Side-chain chemistry of a minibinder against a GntR C-terminal domain

A surface that mixes greasy and charged groups poses two chemical problems at once: a binder must cover the nonpolar side chains while leaving the charges paired or in water. The site considered here, on a GntR C-terminal domain-containing protein from Desulfobacterales, sets aliphatic residues and tyrosines beside arginines and a polar loop. Every structure and outcome below is computed rather than measured.

Target sequence: MELITAYDQMVQSARVNDGRGFYQAILDFAASGIAATKNPVLLQLIDGIMPNLRRLQYVAIALKADALEESTRYFKIIIDALETRDPEKGVAAIEAYIEAEQSFAIAALKNSPLAGYIG

Starting design, a 91-residue minibinder: SSEAARKAASVIRLIATDDLTPEEKRDPMEGLQELFFPNVEENPGFSDEDFDEVREALREARARVADDPELVEILDRALRRLDRIQRRARQ

Predicted structure:
Amino acid sequence: MELITAYDQMVQSARVNDGRGFYQAILDFAASGIAATKNPVLLQLIDGIMPNLRRLQYVAIALKADALEESTRYFKIIIDALETRDPEKGVAAIEAYIEAEQSFAIAALKNSPLAGYIG
Amino acid sequence: SSEAARKAASVIRLIATDDLTPEEKRDPMEGLQELFFPNVEENPGFSDEDFDEVREALREARARVADDPELVEILDRALRRLDRIQRRARQ
Repeated sequence: MELITAYDQMVQSARVNDGRGFYQAILDFAASGIAATKNPVLLQLIDGIMPNLRRLQYVAIALKADALEESTRYFKIIIDALETRDPEKGVAAIEAYIEAEQSFAIAALKNSPLAGYIG
Repeated sequence: SSEAARKAASVIRLIATDDLTPEEKRDPMEGLQELFFPNVEENPGFSDEDFDEVREALREARARVADDPELVEILDRALRRLDRIQRRARQ
């Protein structure tokens, strides 16, 4: 399955801290998910978030450095949602992922004065 | 010695040097600025050394992507904004 293949590539990239490979796997996952879903709510959500995802995603990946593997769980939930035809679960997982990535990136770029003054 | 400055500089350099097309670099480079600059404007803890570290990364990135006018413009805007923020912080 193309979606599961993209997920497997995502996990493998995360294990070796390959941020570019992780980013490419997310793009492949999104393309495969669009091609696989017949649910218009999910398609509309994906279409609406893609511009923000492109701006946010690579920056967040670069800031995570060696912590990419934790992000893969959201994609596992999306796969499960598609397989069980549960669009509310899929929407919730996508929104949670974007929110977590954005919150992480903001915190990483803000939190240095508190963490850095200790050395 | 702000960790935010070091991280921003590292991300700037990574985007500029990574094996991405020029089109693929534009959105992340703008996204970094959208995330970074508001926090710097609202946080007076940045030292001159922190500003210098980010400025150096922006200049290195600019040199790296010198053949893409849109990326050069994005980076020149970032350099000007960084200078404005630093001047206001010194007041």

The binder meets the target mainly through its first two helices and the loop between them. Each candidate is made from, and compared with, the working design, the best so far.

The first candidate combines L35F, at a helix 2 leucine touching target V59, with N43F, at a loop position with no steady partner. It comes out far behind in the prediction, with no reliable bound arrangement. A rigid ring may not fit where the leucine sits, but neither mutation can be blamed alone.

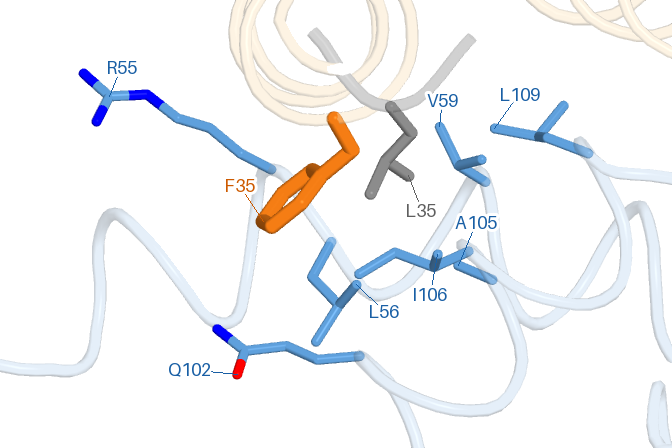
L35F near target V59 and I106, with the old side chain gray, the new one orange and target residues blue. Dashes in these pictures mark polar contacts in a single prediction; a bond that most other predictions lack is treated as absent in the text.

A4D replaces a helix 1 alanine that rests against target L109. In the prediction it comes out far behind, and the binder cannot be placed with confidence. A carboxylate pressed against leucine would probably give up water without gaining a partner.

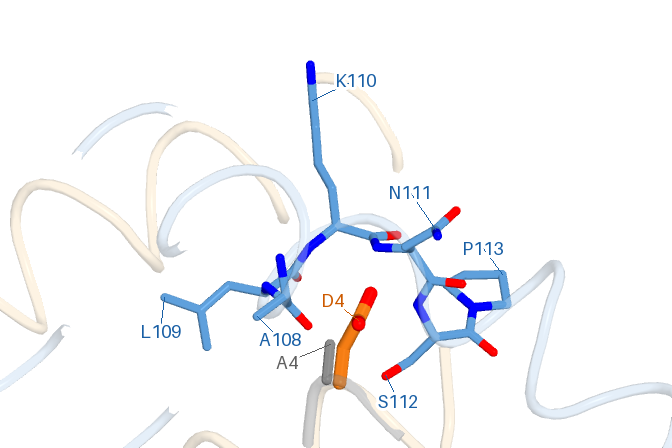
A4D laid onto the earlier design's pose, near target L109 and N111.

N39Q lengthens a helix 2 amide that touches target K110, while Q86E alters a helix 4 residue with no lasting target contact. The pair comes out ahead in the prediction and becomes the working design. Q39 reaches target L109 as well as K110, binder A4 and F46 meet target N111, and binder L35 adds target I106. Since E86 also lacks a partner, glutamine's reach is the likelier cause, though it is not tested alone.

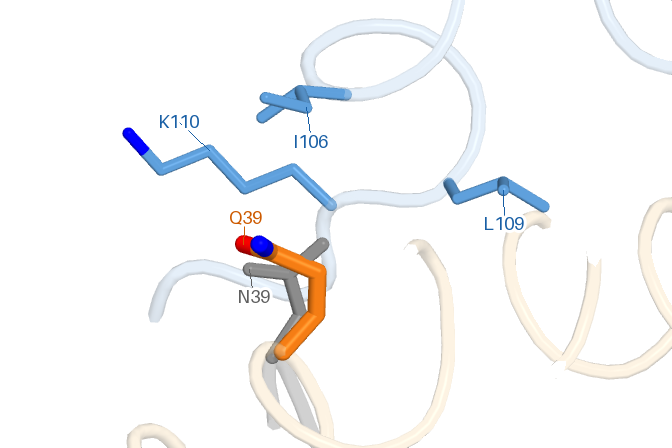
N39Q with target I106, L109 and K110.

K7E reverses the charge of a helix 1 lysine lying against target L63 and A108. This candidate comes out behind in the prediction. E7 keeps only L63, and binder F46 leaves target N111. Lysine's longer hydrocarbon stem probably spans this nonpolar patch better.

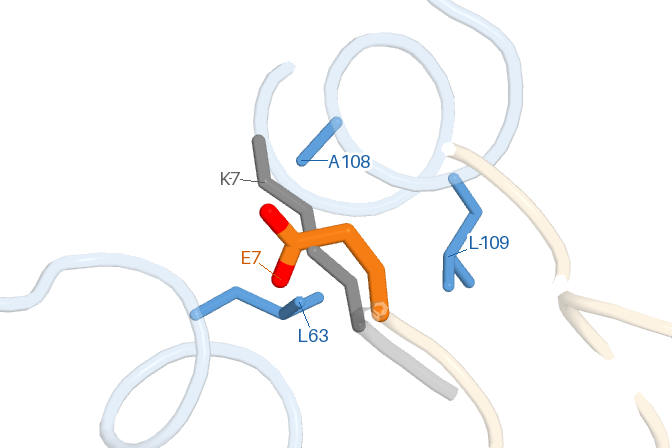
K7E beside target L63, A108 and L109.

Binder F46, a loop residue leaning on target N111, is next changed by F46N. The result comes out behind in the prediction. N46 finds no steady partner, and binder F36 loses target L109, suggesting that the ring both reaches the target and supports nearby packing.

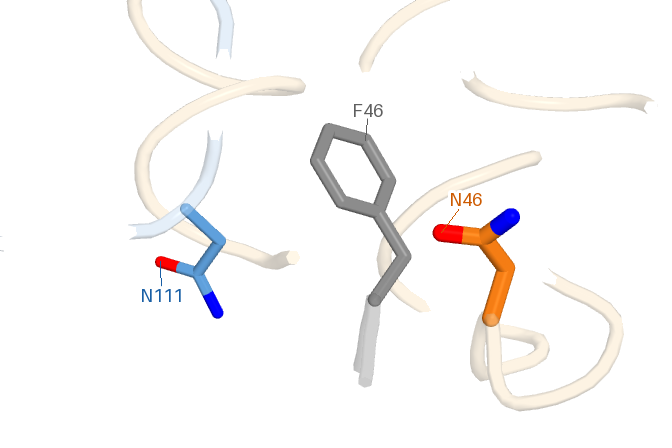
F46N and target N111.

S2P changes a loop serine that grazes target N111, and the accompanying I15L changes a helix 1 residue touching target Y58. Together they come out behind in the prediction. L15 retains Y58, but P2 has no stable contact. Binder K7 trades target L63 for a hydrogen bond to the backbone of target A108, while binder A4 and F46 lose N111. Helix 1 may have shifted, through either mutation.

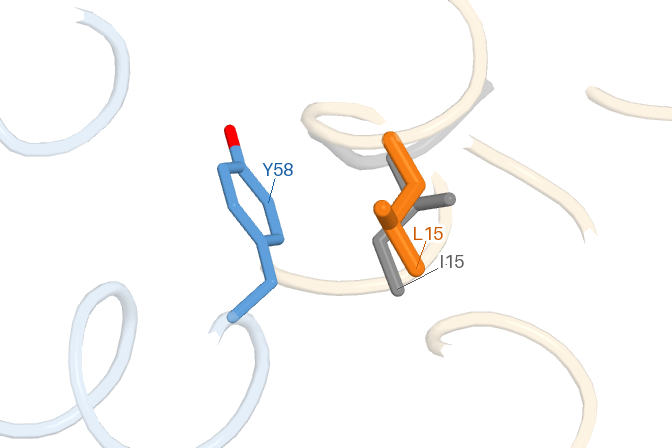
I15L next to target Y58.

F46Y adds a hydroxyl to the ring that meets target N111. It comes out level in the prediction and is not carried forward. Y46 keeps that contact, and binder L35 gains target A105. Set beside F46N, this suggests that the ring matters and the hydroxyl is merely tolerated.

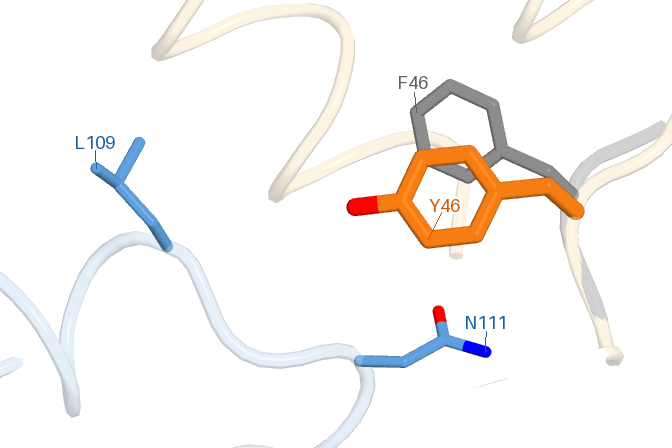
F46Y with target L109 and N111.

In the loop after helix 1, D19P replaces an aspartate that only brushes target R20. The candidate comes out ahead in the prediction and is the new working design. P19 rests against R20, binder A4 gains target K110, and binder L14 loses target A62. Proline restricts the backbone and may hold the loop in a shape suited to the target.

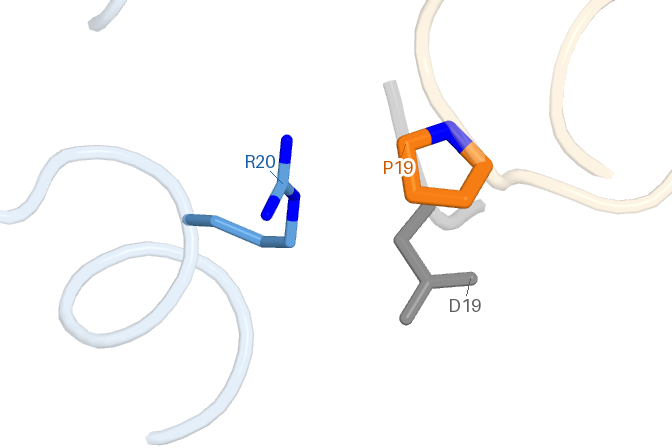
D19P beside target R20.

V11K puts lysine in place of a helix 1 valine nestled among target V59, A62 and L63. It comes out far behind in the prediction, and no convincing complex forms. The likely cause is a long, charged side chain forced into a compact nonpolar patch.

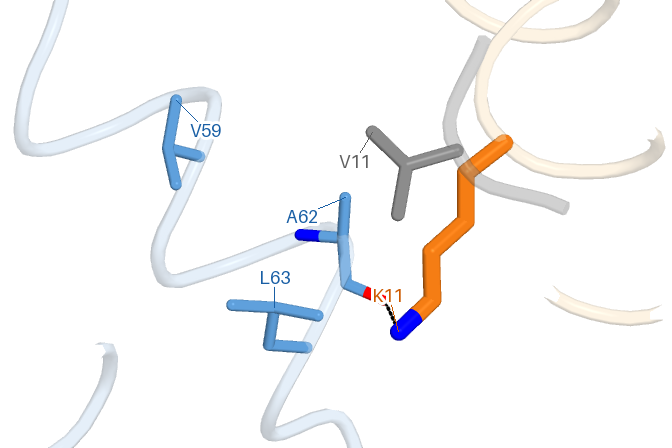
V11K among target V59, A62 and L63.

Early in helix 2, P28S replaces a proline that lies against target Y58. Serine comes out ahead in the prediction and joins the working design. S28 still touches Y58, and binder L20 and E24 now reach target Y23, although binder A4 loses target K110 and binder D18 loses its salt bridge to target R20. A smaller, less constrained residue may let this end of the helix settle toward Y23.

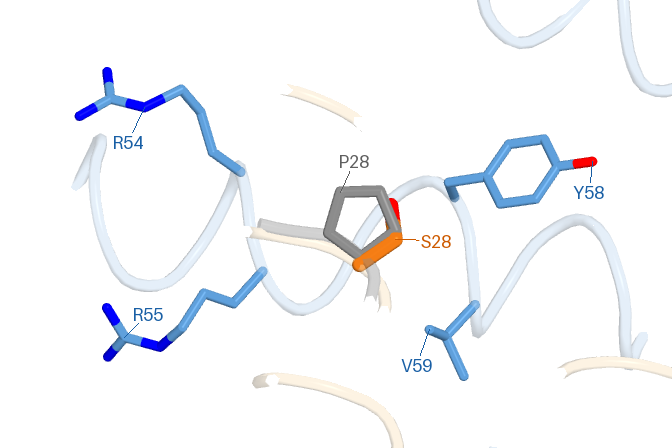
P28S with target R54, R55, Y58 and V59.

S28V swaps that serine, in contact with target Y58, for valine. This comes out far behind in the prediction. V28 still meets Y58, but binder E24 loses target Y23. That modest change hardly explains so large a drop, though the branched side chain may crowd a spot where proline also trails serine.

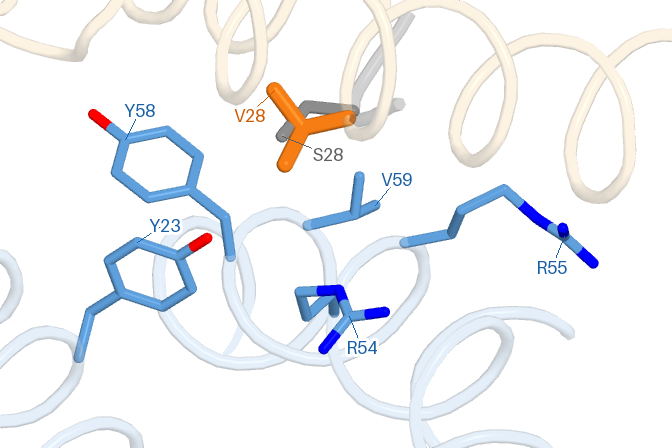
S28V near target Y23, R55 and Y58.

Q39L removes the amide from the helix 2 side chain touching target L109 and K110. The two designs come out level in the prediction, so glutamine stays. L39 adds target I106, while binder L35 loses target L56 and V59 and binder F46 loses target N111. The gain and losses plausibly cancel.

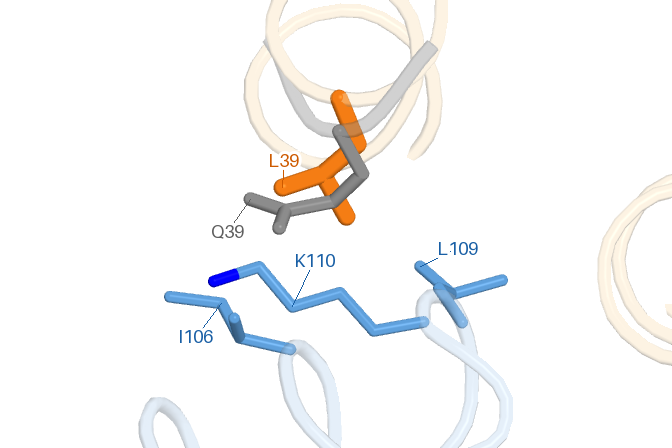
Q39L alongside target I106, L109 and K110.

D18E extends a loop aspartate that lies against target Y58 and hydrogen-bonds to it. In the prediction the candidate comes out about even, and aspartate is retained. E18 exchanges Y58 for a salt bridge with target R20, apparently a fair trade. Binder F46 also loses target N111, so that contact alone seems not to decide outcomes.

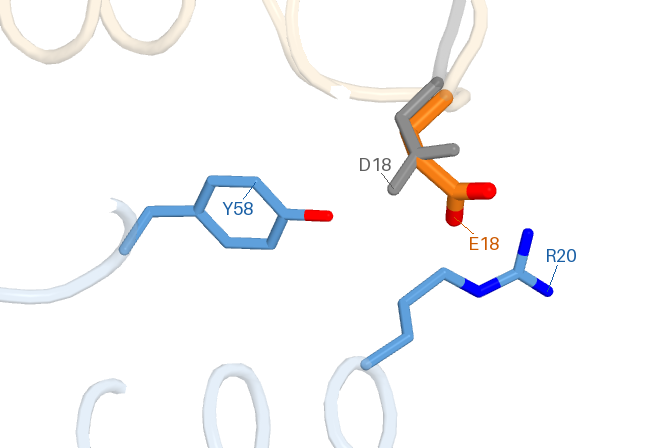
D18E with target R20 and Y58.

The next candidate pairs I15L, at the isoleucine touching target Y58, with L32N, at a helix 2 leucine spanning target V59 and L109. It comes out far behind in the prediction, leaving the binder's position uncertain. Burying an amide between aliphatic residues is the likelier fault, but I15L also appears in an earlier losing pair and neither is isolated.

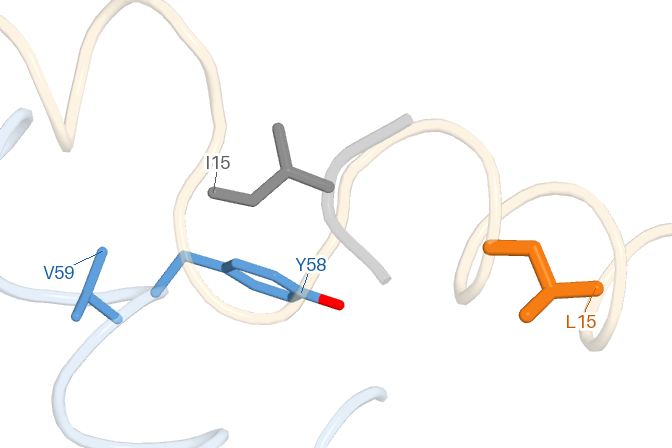
I15L laid onto the earlier design's pose, near target Y58 and V59.

Q39Y brings an aromatic ring to the position where glutamine meets target L109 and K110. Tyrosine comes out behind in the prediction. Y39 keeps only K110, binder F36 loses L109 and binder F46 loses target N111, although binder K7 gains a hydrogen bond to the backbone of target A108. Since leucine is tolerated here, the ring's bulk seems the problem rather than loss of the amide.

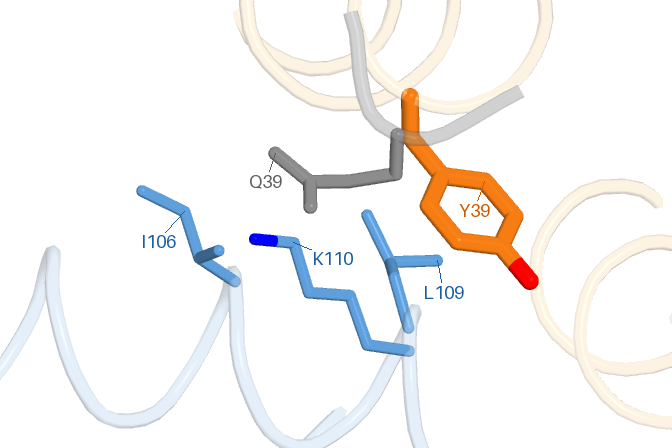
Q39Y near target I106, L109 and K110.

L20Y enlarges a binder loop leucine that touches target Y23 and Y58. The mutant comes out far behind in the prediction. Y20 keeps both tyrosines and adds target R20, yet binder D18 no longer packs against Y58 and binder L35 loses target L56. The larger ring may displace the loop, though the contacts only partly explain the size of the effect.

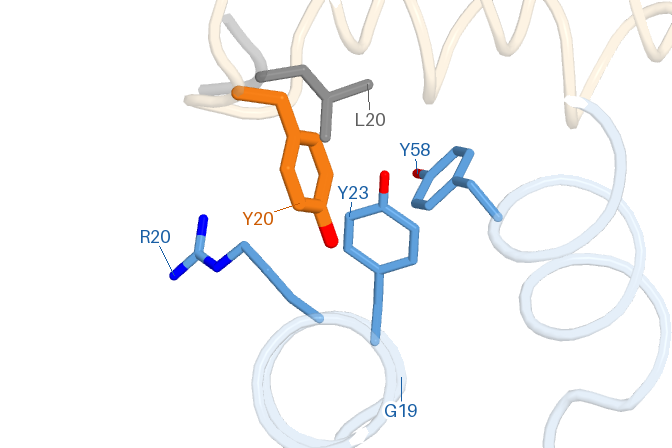
L20Y among target R20, Y23 and Y58.

The best design overall carries D19P, P28S, N39Q and Q86E. It comes out far ahead of the start in the prediction, with a confidently modelled interface.

Final sequence: SSEAARKAASVIRLIATDPLTPEEKRDSMEGLQELFFPQVEENPGFSDEDFDEVREALREARARVADDPELVEILDRALRRLDRIERRARQ

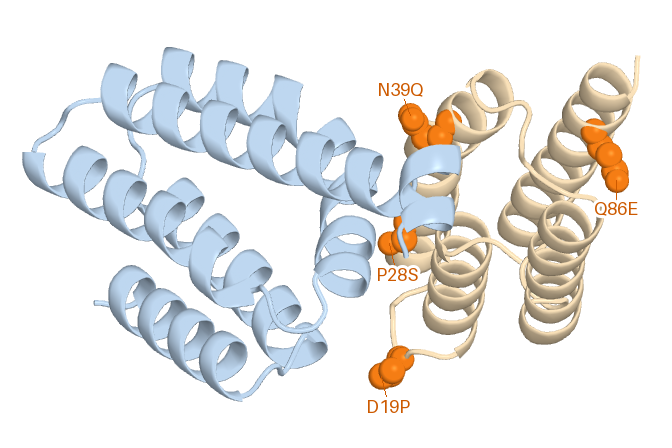
The whole final complex, target pale blue and binder pale orange, with side chains that differ from the start as orange spheres.

The predictions favor a nonpolar core, with binder V11 on target V59, A62 and L63, and binder L32 and L35 bridging from target V59 to the helix bearing I106 and L109. Binder I15, D18, L20 and S28 surround target Y58. Binder D27 and E34 form salt bridges with target R54 and R55, though neither acid is varied. Around this core, the preferred binder residues are a small alanine at 4, a long-stemmed lysine at 7, either acid at 18, proline at 19, a small serine at 28, glutamine or leucine at 39 and an aromatic ring at 46. The predictions argue against aspartate at 4, glutamate at 7, lysine at 11, valine at 28, tyrosine at 20 or 39 and asparagine at 46, and, less certainly, against a polar residue at 32 or a ring at 35.